# Notes on a nanobody interface: a PC4/YdbC family protein from Parvimonas

## The two chains

The target is a PC4/YdbC family single-stranded DNA-binding protein from Parvimonas; the chain used may be one domain of it. The binder is a nanobody. No binding measurement stands behind these notes: structures and outcomes alike are computed.

Target sequence: MEKKINKEETGEFKFIIEKNLLILSQNEDWNKELNLVSWNDRKAKFDIRNWKNDYKRLTKGITLTSEELKTILVNADNLLRIIEELEKEK

Starting nanobody sequence: QVQLAESGGGLVQPGGSLRLSCSASGGDFSSNIYGWYRQAPGKQRELVASISGLLGDTTNYADSVKGRFTISRDNVEKRVYLEMNNLKPEDTAVYYCNARAGGKNYWGQGTQVTVSS

Backbone model:
């Protein structure tokens, strides 16, 4: 069972959003964003997660190295073709 | 630090059009995320549209404005725009320009849009 983690369950951790890059989707309270984020004073990585609009709350997410993101990007044509097929079934 | 100023609000009849403009100063304009939000009396501020990406090629819209509103920006003049067409009474609100930079929100003072016959 996966649930949203608050600071009491995971302990305190530090982050700095060095760059706000993309909003992938939005609703009234939360945005799914791609940002450049430094966790616990480490070198910033690409980061995909939901953020509350004031950036004081966040959900579990995933970090990507530059190489990982590049691997996705060089396969963009194939991924777009798969997306088009999925949209046809709707 | 980002400073934002809105203009272009006003009174318009249903079905009419307005173009809002937001000037931005401070920071690296093309690297920031920009958006328009609105707040009607007694309601929470809600997202209208956002624009992101280095070339301003990633946009998001609230369902209630899709097909009627268009967000855009000019990286040279450092302005963000909201073109509003086919306006409805429910679009009446104060419209706020927003910037997201360095994990912080920056807001303008707002511009009133009133759609009334």

Residues are numbered sequentially along each chain, so antibody numbering schemes do not apply.

## The site on the target

The nanobody faces target strands carrying I17, E18, N20, L21, L22, I23, Q26 and E33, with E2, N53, D54 and Y55 in nearby loops. It is a mixed surface, with greasy side chains beside amides and acids.

In the starting model, binder I33 in CDR1 lay against target N20, L21, L22 and I23. In CDR2, S50 hydrogen-bonded to Q26, S52 reached the backbone of I23, and G53 paired backbone to backbone with L21. In CDR3, R100 formed a salt bridge with E33 and hydrogen bonds to N53 and Y55. The backbones of G102 and G103 bonded to N20, and the side chain of N105 held the backbone of N53.

## CDR1 and the CDR3 tip

Affinity annotation (S31N, R100A): a predicted improvement over the starting design. Binder S31, in CDR1, only grazed target N20, and N31 did little more, touching K19 and N20. In CDR3, R100 gave up its salt bridge with E33 and its bonds to N53 and Y55, while A100 merely rested against N20 and Y55. The contacts do not explain the gain. The double mutant became the working design.

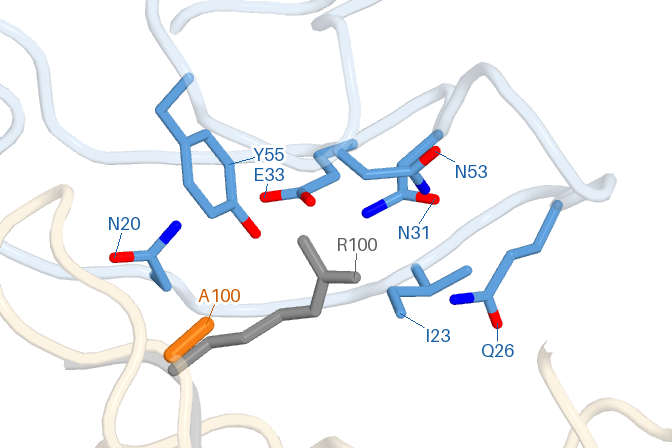
R100A in close-up, with the old side chain gray, the new one orange and target residues N20, I23, Q26, N31, E33, N53 and Y55 blue. In every panel, a dashed line is a polar contact in that particular model; the description keeps to bonds found in a majority of the models.

Introduce G53L and G102N and what you get is a predicted decline in binding. G53, in CDR2, had shared a backbone pairing with target L21; G102, in CDR3, had used its backbone to bond to N20. The model could not place either new side chain with confidence. The added bulk at 53 may have been part of the trouble, though the pair was not separated. The working design stayed as it was.

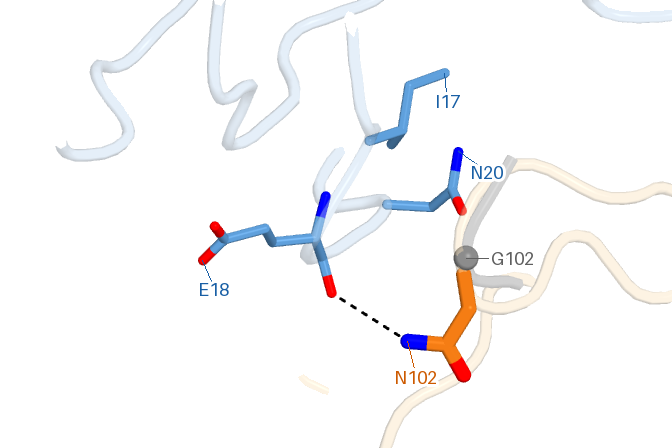
G102N in close-up, with target residues I17, E18 and N20.

Were the binder to take on I33A and G102A, the result would be a large predicted loss of binding. I33 had lain against target N20, L21 and I23, and G102 had made its backbone bond to N20. Neither replacement was placed reliably. Alanine is much smaller than isoleucine, so lost greasy surface at 33 probably contributed. The design was set aside.

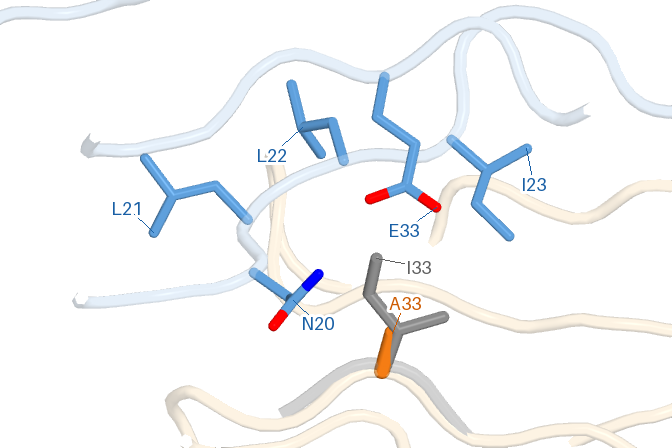
I33A laid onto the earlier design's pose, with target residues N20, L21, L22, I23 and E33.

## CDR2 over the target strand

It is S52T and G53Q whose consequences for binding are reported here: binding was predicted to worsen by a wide margin. In CDR2, S52 had touched target L22 and hydrogen-bonded to the backbone of I23, next to G53's backbone pairing with L21. Both new side chains are larger, which may have been hard to fit, but the modelled positions were too uncertain to show how. The working design was kept.

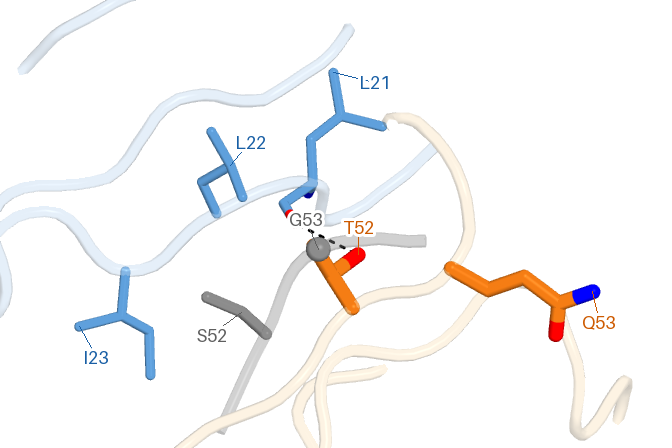
S52T and G53Q in close-up, with target residues L21, L22 and I23.

Where T58L and N105I were made, this binder's predicted affinity slipped badly. T58, at the end of CDR2, had made only slight contact with target L22 and I23. N105, in CDR3, had done more, bonding to the backbone of N53 and lying against Y55. Isoleucine's side chain cannot hydrogen-bond, so losing that link is a likely part of the cost, although the new pose was unclear. The mutations were not carried forward.

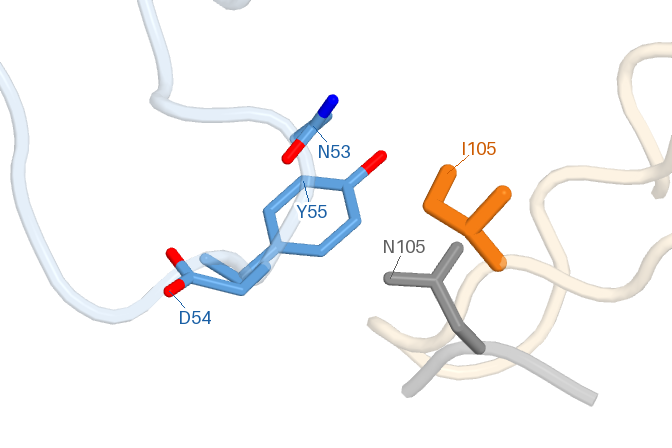
N105I in close-up, with target residues N53, D54 and Y55.

## The CDR3 tip again

The A100K, G102K variant looked like a far better binder than the working design, by prediction. In CDR3, A100 had only rested against target N20 and Y55. K100 kept those neighbors, added I23, and hydrogen-bonded to both the side chain and the backbone of N53. K102 kept the backbone bond to N20 that G102 had made. Framework Y37 also gained a bond to N53. Lysine's long, polar side chain plausibly suited position 100, but the two mutations came together, so their shares are unknown. This became the working design.

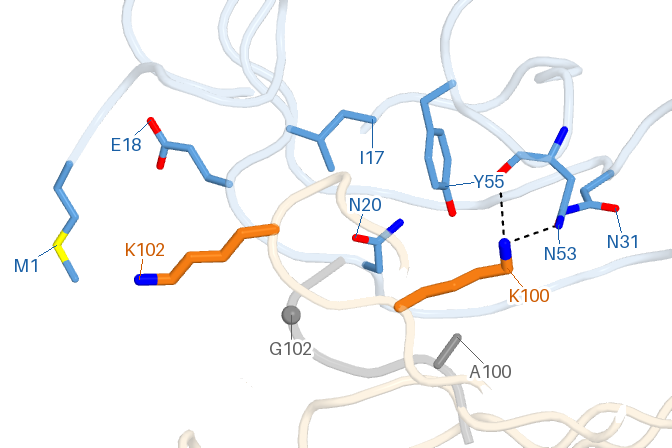
A100K and G102K in close-up, with target residues M1, I17, E18, N20, N31, N53 and Y55.

## The CDR2 serines

Affinity annotation (S50K, S52D): a steep predicted decline from the working design. S50 had hydrogen-bonded to target Q26, while S52 had touched L22 and bonded to the backbone of I23. No dependable position emerged for K50 or D52. A likely problem is that the mutations put charges close to greasy L22 and I23. The serines stayed.

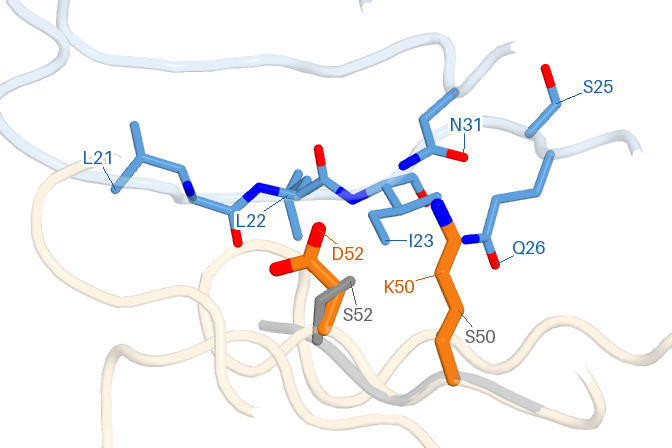
S52D and S50K laid onto the earlier design's pose, with target residues L21, L22, I23, S25, Q26 and N31.

## Around the rim of CDR1 and CDR2

Introduce N31V and G56V and what you get is a predicted improvement in binding. N31, in CDR1, had only brushed target N20, and V31 made no steady contact; position 56, in CDR2, had none before or after. The changes appeared elsewhere. N32 now bonded to the backbone of N20 and lay against L21, and Y37 gained a bond to Q26. In exchange, N60 lost its bond to the backbone of I23, and K100 lost its bond to the backbone of N53. How the two valines would bring this about is not clear from the contacts. The pair was carried forward.

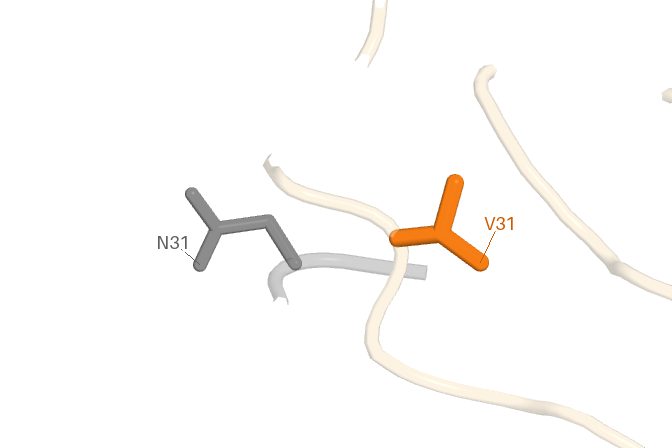
N31V in close-up, with no target residue close enough to be drawn.

Were the binder to take on S50L and K102L, the result would be a predicted loss of binding. L50 gave up the hydrogen bond to target Q26 and lay against I23 and Q26 instead. L102 kept its backbone bond to N20. Y37 lost its bond to Q26, and K100 drew away from N20 and I23. Leucine's side chain cannot replace serine's hydrogen bond, which may account for part of the decline. The working design was unchanged.

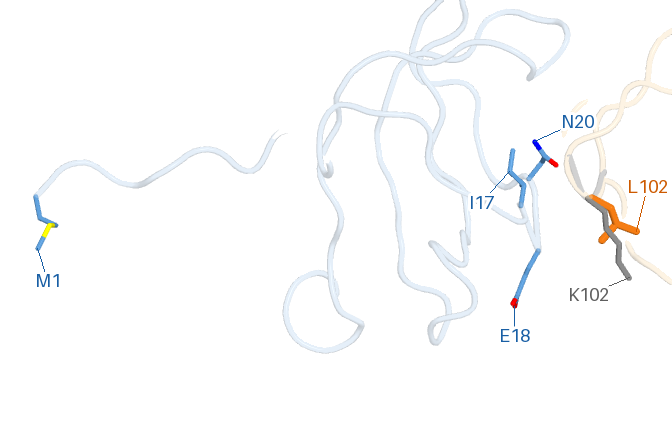
K102L in close-up, with target residues M1, I17, E18 and N20.

It is I33M and S50V whose consequences for binding are reported here: binding was predicted to worsen greatly. M33 kept I33's target neighbors N20, L21, L22 and I23 and added E33. V50, like L50 before it, swapped the bond to Q26 for contact with I23 and Q26. Y37 again lost its bond to Q26, and K100 its contact with N20 and I23, though K100 regained a bond to the backbone of N53. Valine's inability to hydrogen-bond through its side chain is one probable cost; the contacts do not show what methionine contributed. The design was dropped.

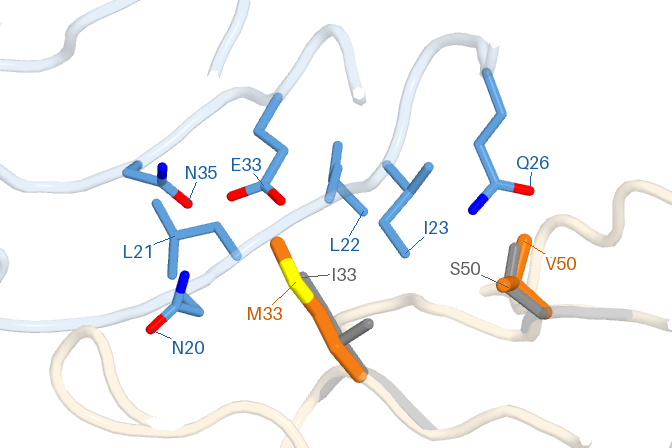
I33M and S50V in close-up, with target residues N20, L21, L22, I23, Q26, E33 and N35.

Where N32D and I33A were made, this binder's predicted affinity slipped severely. In CDR1, N32 had bonded to the backbone of target N20 and lain against L21, beside I33 on its greasy patch. The model settled on no clear position for either replacement. As before, alanine's small size probably cost contact at 33; the effect of D32 cannot be separated. The working design stood.

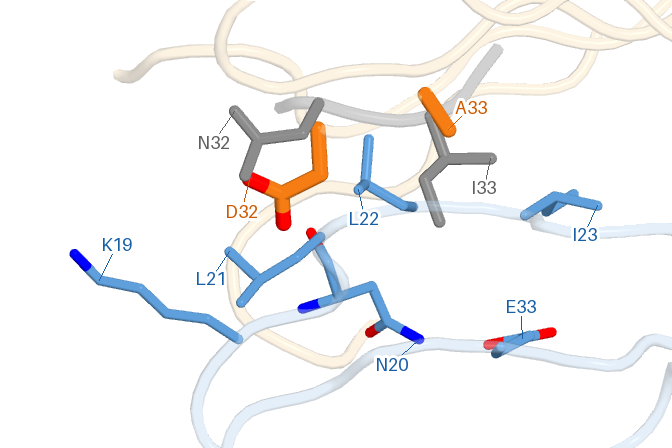
I33A and N32D laid onto the earlier design's pose, with target residues K19, N20, L21, L22, I23 and E33.

## CDR2 and the middle of CDR3

The S52A, A101I variant looked like a worse binder than the working design, by prediction. A52 still touched target L22 but lost S52's hydrogen bond to the backbone of I23, as alanine has no polar group in its side chain. That loss is a reasonable partial explanation. In CDR3, position 101 only skimmed N20 with either residue, and N60 lost its contact with Q26. The mutations were not kept.

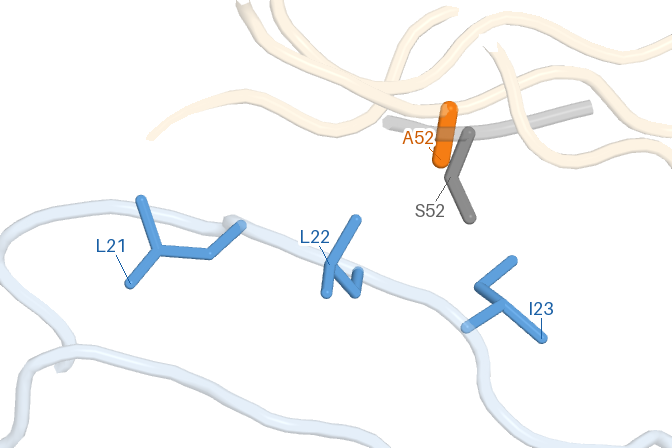
S52A in close-up, with target residues L21, L22 and I23.

Affinity annotation (A101S, K102V): a predicted decline from the working design. S101 touched target N20 as lightly as A101 had, and V102 kept the backbone bond to N20. The listed contacts therefore do not explain the result. Valine did remove lysine's positive charge, which may have mattered. K102 remained.

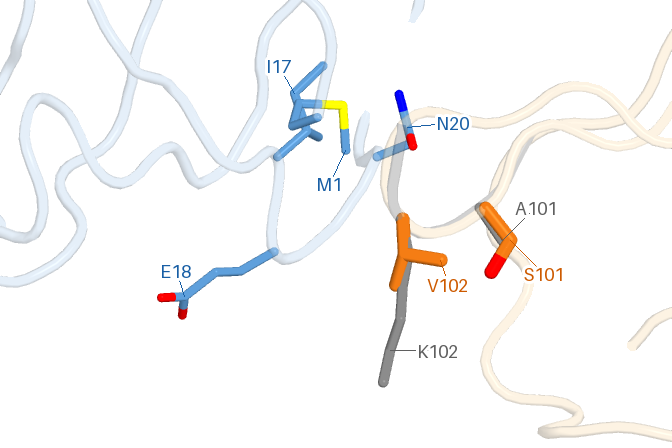
K102V and A101S in close-up, with target residues M1, I17, E18 and N20.

Introduce T58N and G103A and what you get is a large predicted decline in binding. N58 bonded to the backbone of target I23, where T58 had made only slight contact, and N60 gained a bond there too. A103 kept G103's backbone bond to N20 and touched I17 and Y55. Meanwhile Y37 lost contact with N53, and K100 with N20. Even alanine's small side chain may have crowded the glycine's place, but the pair leaves this unsettled. The working design was retained.

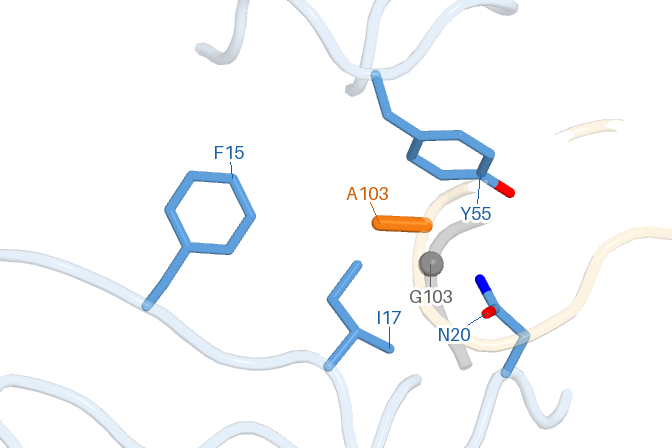
G103A in close-up, with target residues F15, I17, N20 and Y55.

Were the binder to take on T58V and A101L, the result would be no real change in predicted binding. V58 lightly touched target L22 and I23, and L101 met N20 no more firmly than A101 had. K100 gained a bond to the backbone of N53. Both positions sat at the edge of the contact, which fits the small effect. With no gain, the working design was kept.

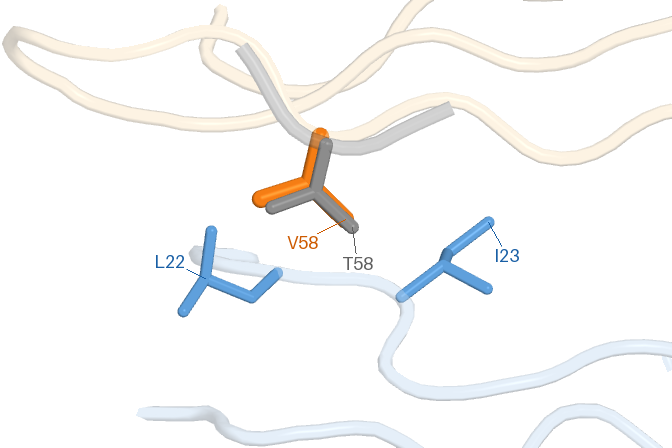
T58V in close-up, with target residues L22 and I23.

## The CDR3 glycine and its neighbors

It is G103F and K104Y whose consequences for binding are reported here: binding was predicted to worsen sharply. F103 lost G103's backbone bond to target N20 and lay against E2, K4 and Y55. Y104 only skimmed E2 and Y55, where K104 had rested against E2. N32 lost its contact with L21, and Y37 its bond to Q26, while N60 and K100 gained backbone bonds to I23 and N53. A large aromatic ring in place of glycine probably disturbed the loop's fit. Neither mutation was carried forward.

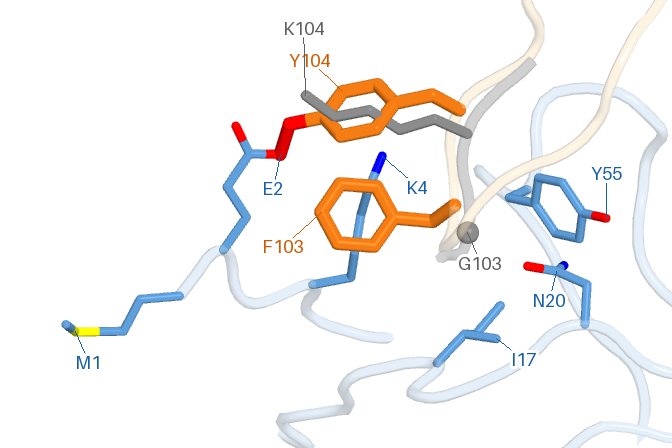
G103F and K104Y in close-up, with target residues M1, E2, K4, I17, N20 and Y55.

Where I33E and G103W were made, this binder's predicted affinity slipped dramatically. I33 had lain against target N20, L21, L22 and I23, and G103 had made its backbone bond to N20. The model gave no firm placement for E33 or W103 of the binder. A negative charge is poorly suited to the greasy patch under position 33, a likely part of the loss. The working design was left intact.

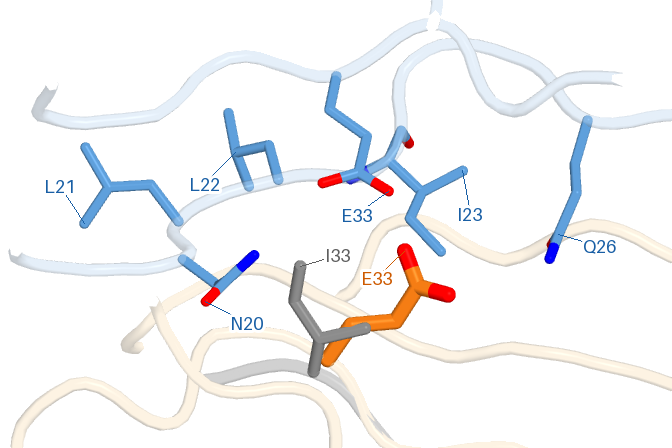
I33E laid onto the earlier design's pose, with target residues N20, L21, L22, I23, Q26 and E33.

## The final interface

The best design overall was therefore the one that gained N31V and G56V on top of A100K and G102K. Relative to the start it carried S31V, G56V, R100K and G102K, and it was predicted to bind far better. Confidence in its modelled interface is moderate.

Final nanobody sequence: QVQLAESGGGLVQPGGSLRLSCSASGGDFSVNIYGWYRQAPGKQRELVASISGLLVDTTNYADSVKGRFTISRDNVEKRVYLEMNNLKPEDTAVYYCNAKAKGKNYWGQGTQVTVSS

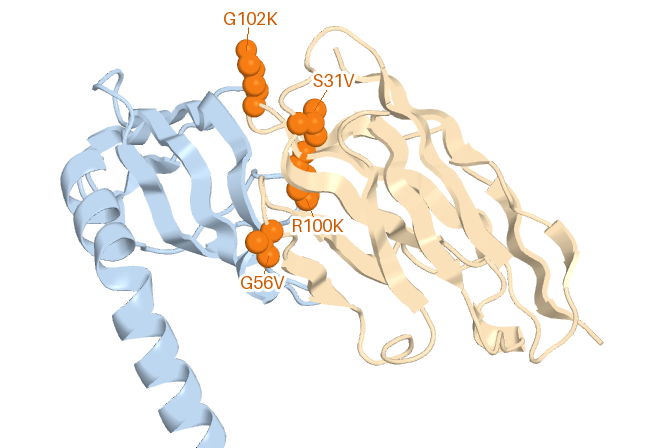
The whole final complex, with the target pale blue, the binder pale orange, and the side chains that differ from the start shown as orange spheres.

## What this target wants from a binder

The predictions favor a greasy, isoleucine-sized side chain at binder position 33, over target L21, L22 and I23. Alanine, methionine and glutamate all accompanied large losses there, though always with a second mutation. They also favor small, polar serines at 50 and 52, bonding to Q26 and the backbone of I23; every replacement tried accompanied a decline.

In CDR3, lysine at 100, reaching N53 and Y55, belonged to the most favorable change, together with lysine at 102. Replacing K102 with leucine or valine accompanied declines, though its listed bond to N20 runs through the backbone. N105 is best left able to bond to the backbone of N53.

Side chains at 53 and 103 are best avoided: every replacement of either glycine accompanied a loss. Positions 58 and 101 look more tolerant, since T58V with A101L changed little. Valines at 31 and 56 came with a gain despite touching nothing on the target, a reminder that contacts alone do not account for every prediction.